The starting design was a 117-residue nanobody (VHH) that sat against N-acetylglutamate synthase using CDR2, CDR3 and part of its framework. Everything said here about structure and binding comes from computational predictions, not measurements.

Target sequence: MKKNDSTFFNYDNRVFVSSKNTSNGEVDGRTHFVYHQEDAVVWAEYEGGEIVRGSLLGTADEKGNLHFCYHHINTSGTVRAGECKSTPHVLSDGRLQMHESWHWLNGDCSSGTSIIEEAEG

Starting nanobody: QLQLVESGGGLVQAGGSMRLSCAASGFSIEDLAGWHRQAPGKQRELVAKIVVGRTNYDDSVKGRFTISRDNTKNTVYLQMNSLKVEDTAVYYCAALEQTDDENDLYWGQGTQVTVSS

The binder's Lys49, Ala94, Leu96 and Leu105 gathered around Phe8, in a loop near the target's N-terminus. Binder Val51, Val52, Arg54, Gln98 and Asn103 lined the target's strand and turn from Pro88 to Asp93. At another target loop, binder Arg44 formed a salt bridge with Glu62.

The first variant combined N103Q and L105Y in CDR3. Asn103 had hydrogen-bonded to the backbone of target Pro88, while Leu105 lay against target Phe8, Glu62 and Lys63. Predicted binding was greatly diminished, and the binder could not be placed reliably. The longer amide or the bulky ring may have fitted poorly, but their effects could not be separated.

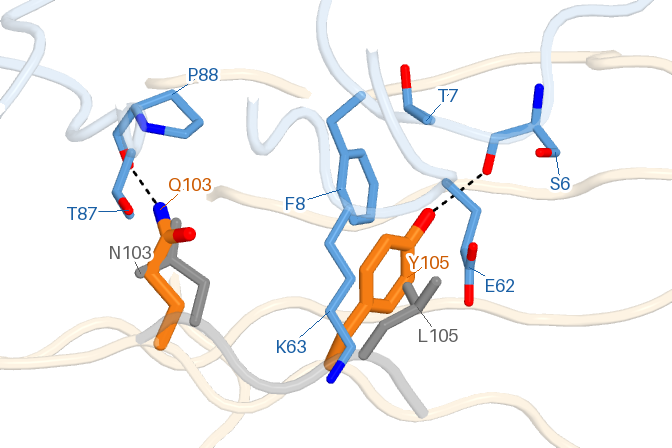
N103Q and L105Y near target Phe8, Glu62, Lys63 and Pro88, with old side chains gray, new ones orange and target residues blue. Each close-up shows one of several predicted models, with close polar atoms joined by dashes; a bond that most other predictions lack is treated as absent in the text.

Next, A94D and L105P replaced two binder residues that both touched target Phe8. This variant lost a great deal of predicted affinity and had no dependable pose. A charge beside an aromatic ring and a proline constraining the backbone were both plausible causes.

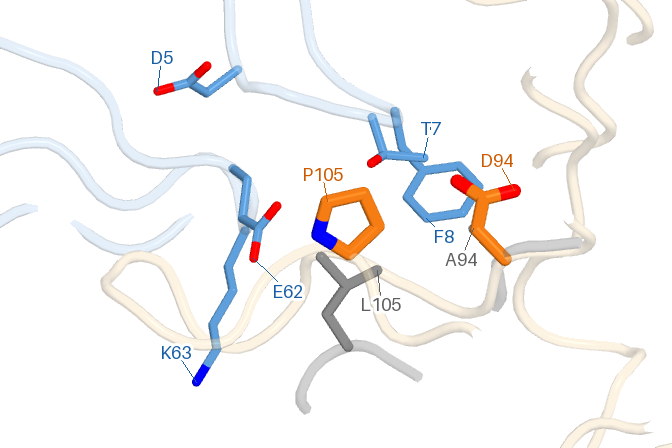
A94D and L105P, overlaid on the earlier pose, near target Thr7, Phe8, Glu62 and Lys63.

L105N changed only the leucine lying between target Phe8, Glu62 and Lys63. Modelled binding worsened sharply, again without a trustworthy placement. Asparagine is close to leucine in size but polar, which suggested that this spot depended on nonpolar contact.

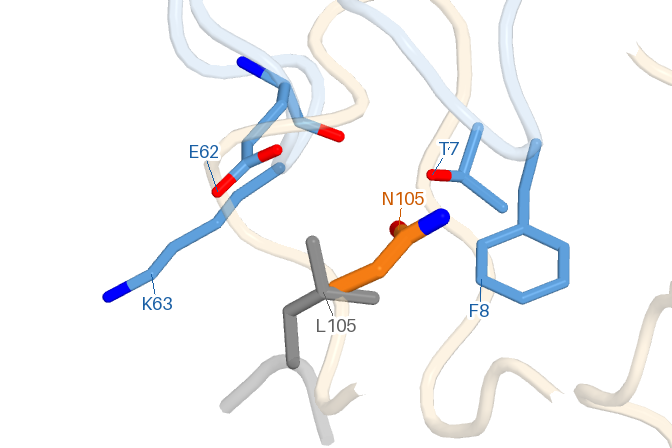
L105N with target Thr7, Phe8, Glu62 and Lys63.

R54P and L105I paired another substitution of that leucine with one in CDR2, where Arg54 had hydrogen-bonded to the backbone of target Asp93. In short, the prediction was far worse, and no convincing complex emerged. Isoleucine is just as greasy but branches closer to the backbone, so shape may have mattered, though the proline could also have been responsible.

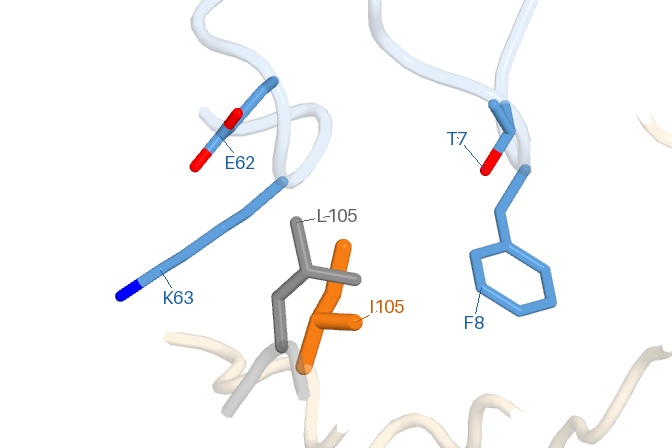
L105I with target Thr7, Phe8, Glu62 and Lys63.

E102D shortened a CDR3 glutamate that had no consistent contact with the target. Computed binding went up relative to the starting design. Asp102 formed a salt bridge with target Lys63 and a hydrogen bond with target Asn65, and the backbone of binder Asn103 gained a hydrogen bond to that same lysine. The shorter side chain probably held its charge in a more useful place. This variant became the working design.

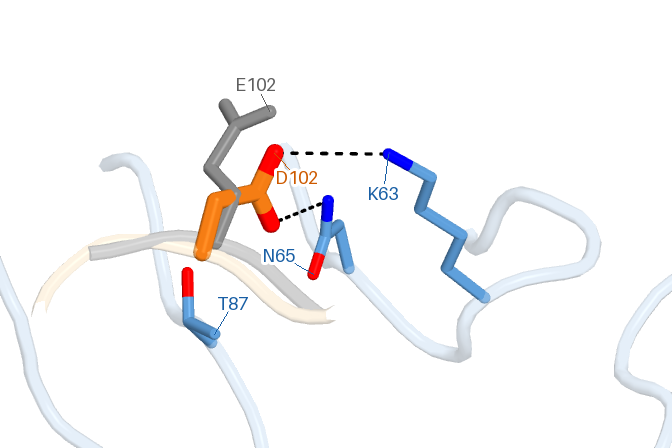
E102D with target Lys63, Asn65 and Thr87.

L96Q and D102Y then replaced the leucine resting on target Phe8 and Phe9, along with the aspartate engaging target Lys63 and Asn65. Expected binding was severely diminished, leaving the pose uncertain. Either a polar amide against the two rings or the loss of the charge pair could have contributed.

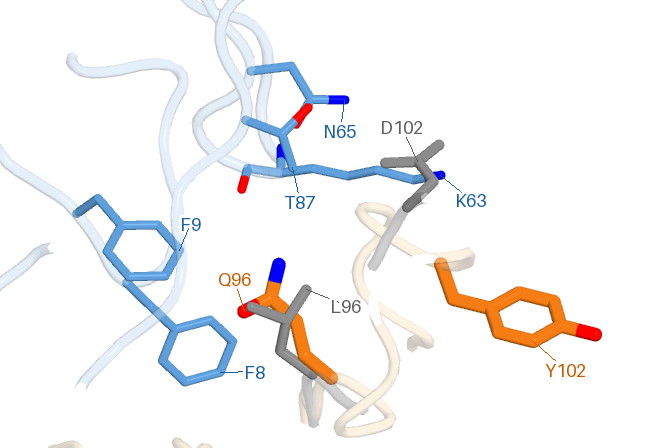
L96Q and D102Y, overlaid on the earlier pose, near target Phe8, Phe9, Lys63 and Asn65.

L105M returned to Leu105, which in the working design leaned on target Glu62 and Lys63. The variant was predicted to lose much of its affinity. Met105 touched target Phe8 and Lys63 but not Glu62, and binder Arg54 lost its hydrogen bond to the backbone of target Asp93. Hydrophobicity alone was apparently insufficient here, and leucine's shape seemed to count too.

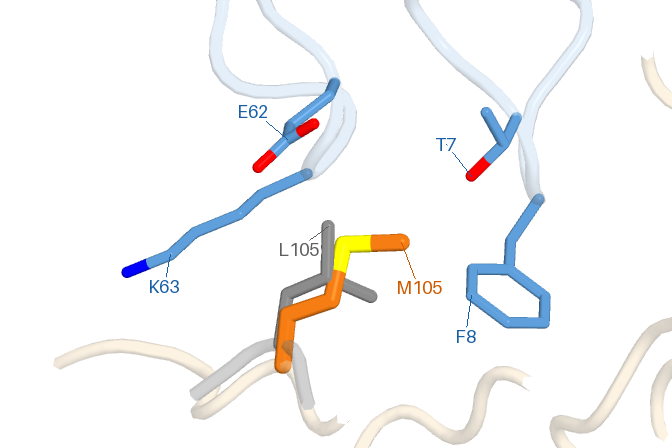
L105M with target Thr7, Phe8, Glu62 and Lys63.

I29D and T99L came together. Ile29 in CDR1 had no lasting target contact, while Thr99 in CDR3 made a backbone hydrogen bond to target His89. Modelled binding improved, and both mutations joined the working design. Asp29 made no regular contact either, and Leu99 only grazed His89. Elsewhere, binder Leu32 settled against target Phe9 and binder Arg54 against target Gly94, while binder Leu105 let go of target Lys63. The loops may have shifted, but the contacts did not reveal which mutation helped.

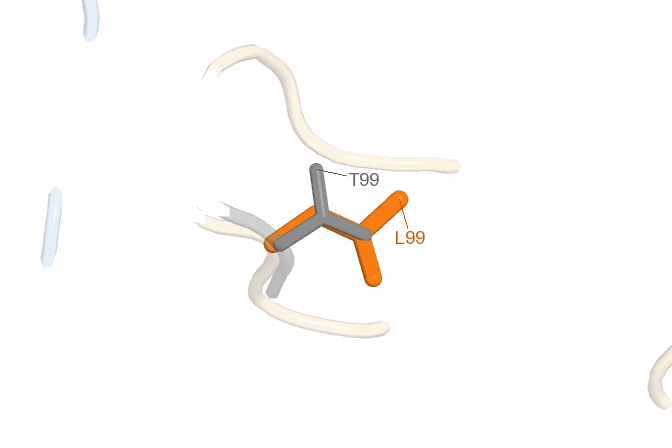
T99L, with no target residue close enough to be drawn.

L96V trimmed the binder leucine that lay on target Phe8 and Phe9. The computed verdict was much worse. Val96 still touched both rings, and new contacts even appeared, from binder His36 to target Phe8 and from the backbone of binder Asp101 to target Thr87. The contacts therefore did not explain the loss, although valine may have filled the space less snugly.

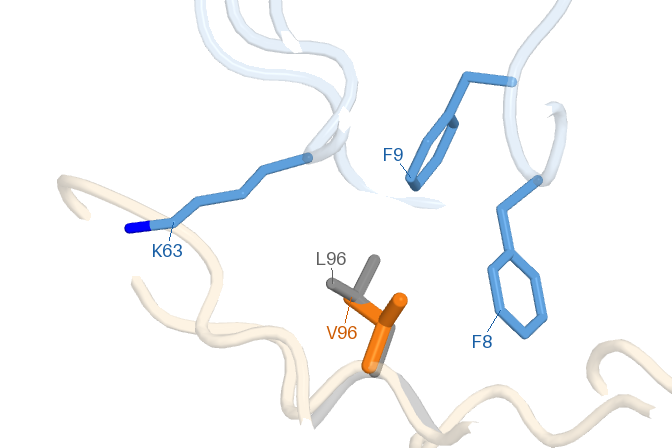
L96V with target Phe8, Phe9 and Lys63.

The next variant carried V52Y and E97L. Val52 by then only brushed target Val90, Leu91, Ser92 and Gly94, and Glu97 had no stable partner on the target. Predicted binding rose over the working design, and both mutations were kept. Tyr52 lay against target Leu91 and Ser92, whereas Leu97 stayed out of contact. Binder Leu46 also reached target Phe8, and binder Leu96 and Leu105 reached target Lys63. The larger ring plausibly filled a gap, though this pair alone could not establish that.

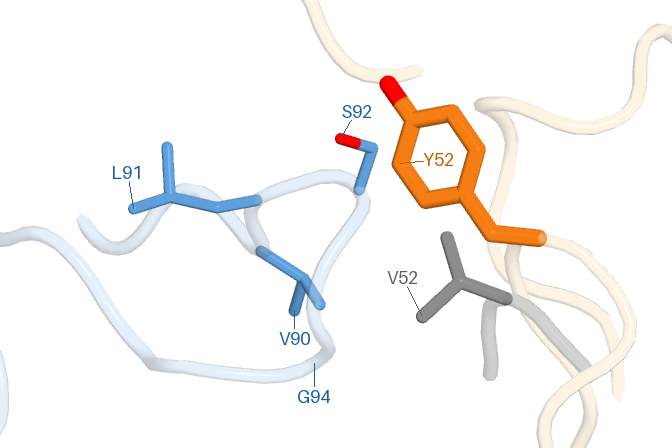
V52Y with target Val90, Leu91, Ser92 and Gly94.

L32W and R54H were examined next. Leu32 touched target Phe8, Phe9 and Val90, while Arg54 hydrogen-bonded to the target backbone at Ser92 and Asp93 and lay along Asp93 and Gly94. Binding was strongly diminished in the prediction. Trp32 kept the same neighbours, and His54 bonded to the backbone of target Ser92 and Gly94, but binder Leu46 moved from target Phe8 to Thr7. Tryptophan may have crowded the Phe8 cluster, though a cost from histidine could not be excluded.

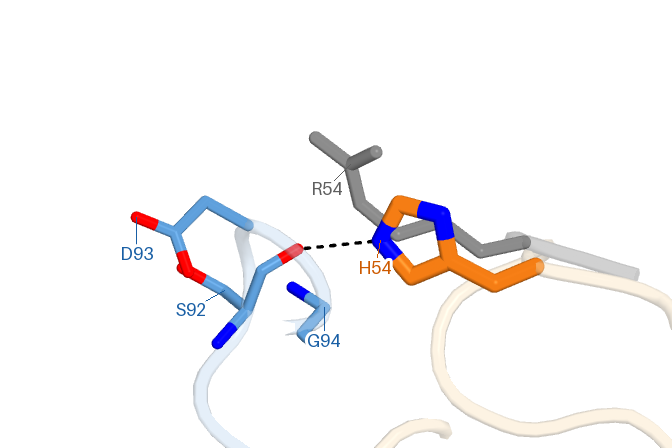
R54H with target Ser92, Asp93 and Gly94.

Y52L exchanged the binder ring on target Leu91 and Ser92 for an aliphatic side chain. The variant lost predicted affinity. Leu52 retained only the Ser92 contact, suggesting that tyrosine's reach to Leu91 was useful.

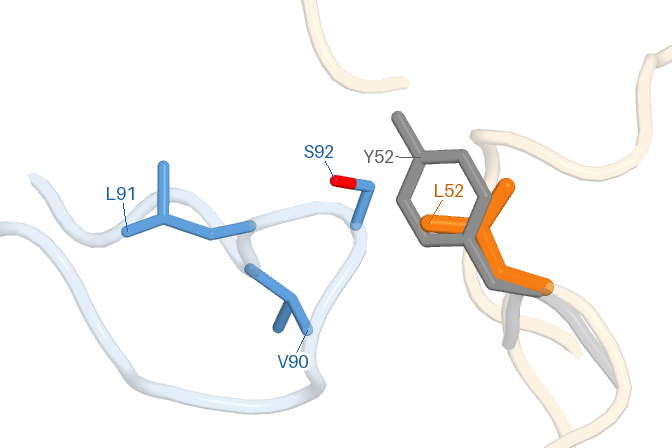
Y52L with target Val90, Leu91 and Ser92.

R54L on its own replaced the arginine that bonded to the backbone of target Ser92 and Asp93. Modelled binding held about level, and the working design stayed as it was. Leu54 rested on Asp93 without those hydrogen bonds, while binder Leu99 gained a backbone hydrogen bond to target His89. Arginine's bonds may have been worth little, as often happens where water competes, or the new bond may have compensated.

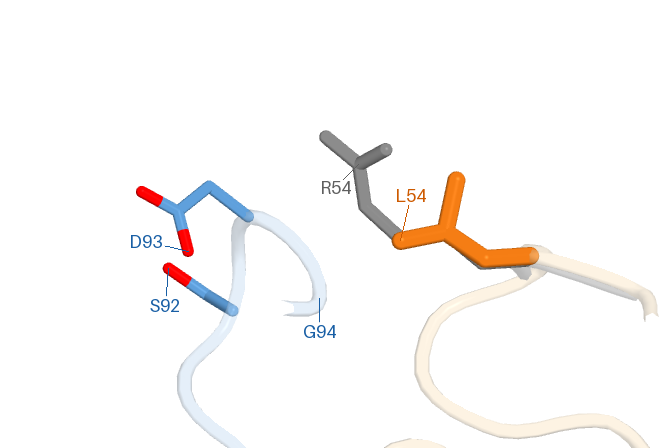
R54L with target Ser92, Asp93 and Gly94.

G34I and R54A changed a CDR1 glycine that scarcely met target Phe8, plus the same arginine on the target's Ser92 to Gly94 turn. Put briefly, the prediction was far worse. Ile34 pressed on Phe8, binder Leu46 lost its contact with that ring, and Ala54 had no regular target partner. Since leucine had been tolerated at position 54, crowding at 34 was a reasonable suspect, but alanine also gave up packing that leucine had kept.

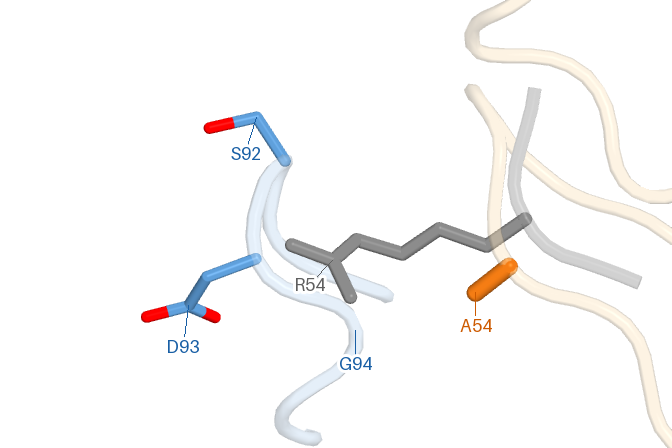
R54A with target Ser92, Asp93 and Gly94.

A95I and D102K altered an alanine at the edge of target Phe8 and an aspartate that now only skimmed target Lys63. Computed binding was essentially flat, and neither mutation was adopted. Ile95 remained marginal to Phe8, and Lys102 made no persistent contact. The charge reversal was probably tolerated because the earlier salt bridge had already faded from the working design.

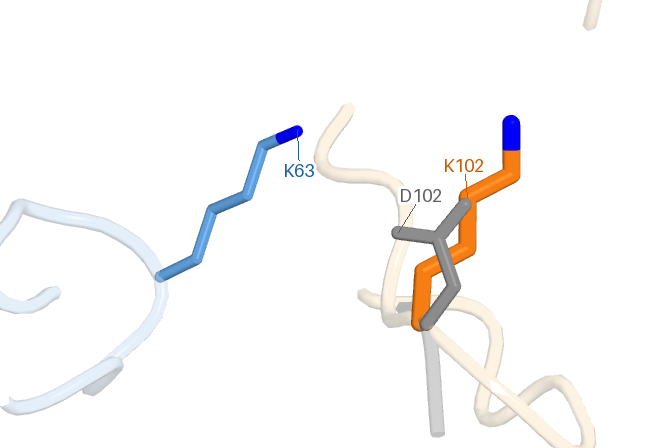
D102K with target Lys63.

Y52V put the original valine back in place of the tyrosine on target Leu91 and Ser92. Expected binding was diminished, and Val52 touched only Ser92. Because binder Leu97 remained in place, this reversion isolated a contribution from tyrosine, likely through its broader coverage of the strand's end.

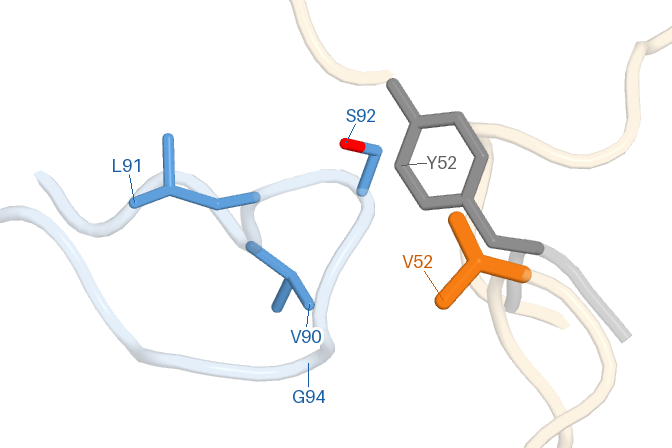
Y52V with target Val90, Leu91, Ser92 and Gly94.

G34Y and N103E followed. Gly34 lay just within reach of target Phe8, while Asn103 linked target Lys63 and the Pro88 backbone through hydrogen bonds. The variant suffered a large loss of predicted affinity and could not be positioned with confidence. There may have been no room for tyrosine, and glutamate's side chain cannot donate a hydrogen bond as asparagine's does, but neither mutation was tested alone.

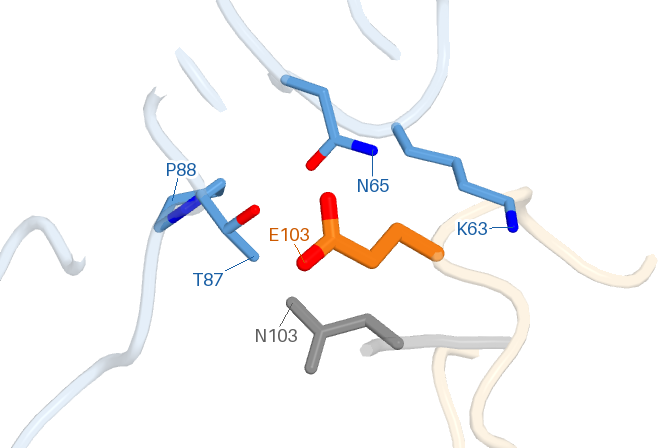
N103E, overlaid on the earlier pose, near target Lys63, Asn65, Thr87 and Pro88.

L96V was then paired with D100E. Leu96 at this stage touched target Phe8, Phe9 and Lys63, while Asp100 had no settled contact. Modelled binding worsened. Val96 kept only Phe8, Glu100 just reached target His99, and binder His36 shifted from target Thr7 to Phe8. Reduced packing at position 96 fitted the earlier valine result. The drop was milder this time, but D100E could not be credited, since the working design had also changed.

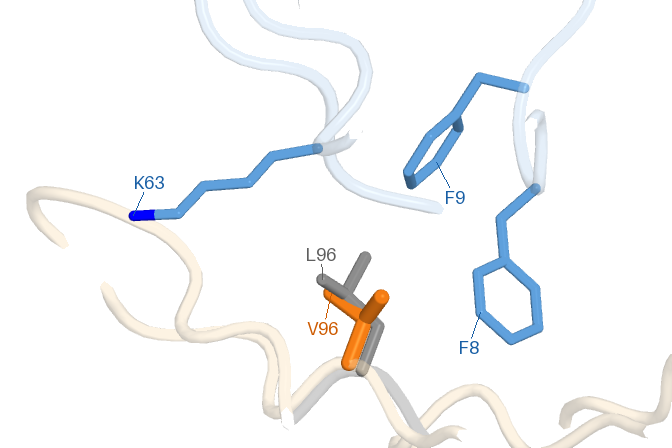
L96V with target Phe8, Phe9 and Lys63.

Q98L and D100Y replaced that same free aspartate and a glutamine that lay on target His89 and Val90, hydrogen-bonding to the Val90 backbone. In a word, the prediction was worse. Leu98 kept the packing without the hydrogen bond, and Tyr100 bonded to target His89 and lay against both it and target His99. Binder Arg44 picked up target Asp5, while binder Leu32 lost target Val90. The added contacts may not have repaid the losses at Val90, though either mutation could have been at fault.

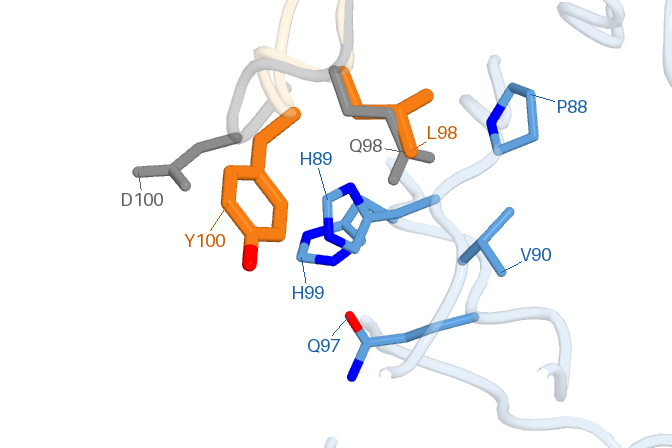
Q98L and D100Y with target Pro88, His89, Val90, Gln97 and His99.

The best design overall carried I29D, V52Y, E97L, T99L and E102D. It was predicted to bind far better than the start, and its interface was modelled with confidence.

Final nanobody: QLQLVESGGGLVQAGGSMRLSCAASGFSDEDLAGWHRQAPGKQRELVAKIVYGRTNYDDSVKGRFTISRDNTKNTVYLQMNSLKVEDTAVYYCAALLQLDDDNDLYWGQGTQVTVSS

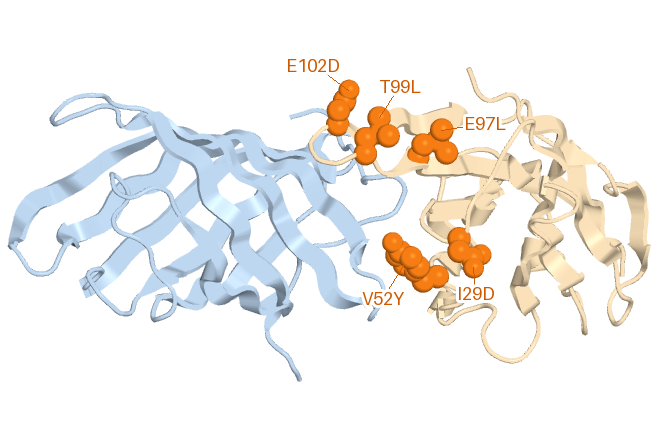
The final complex, with the target pale blue, the binder pale orange and side chains that differ from the start as orange spheres.

For anyone designing against this site, the predictions favored a closely fitted, mostly nonpolar cradle for target Phe8 and Phe9. It came from binder Leu32, Leu46, Ala94 and Leu96, with Lys49 bonding to the Phe8 backbone. Next to it, binder Leu105 spanned target Thr7, Glu62 and Lys63, and binder His36 and Trp107 also covered Thr7. Leucine at 96 and 105 had the strongest support, since even conservative single mutations were costly.

Along the target strand, the predictions favored tyrosine over smaller aliphatic residues at binder position 52. They were also consistent with keeping Gln98 and Asn103, whose amides bonded to the target backbone, although that evidence came from paired mutations. Binder position 54 accepted either arginine or leucine. Aspartate beat glutamate at 102, but that position later appeared permissive, and the separate value of Asp29, Leu97 and Leu99 remained unresolved.

The changes to avoid, on these predictions, were polar or differently shaped replacements for the binder's two key leucines and, less certainly, extra bulk at 32 or 34, a charge at 94, or proline within the interface.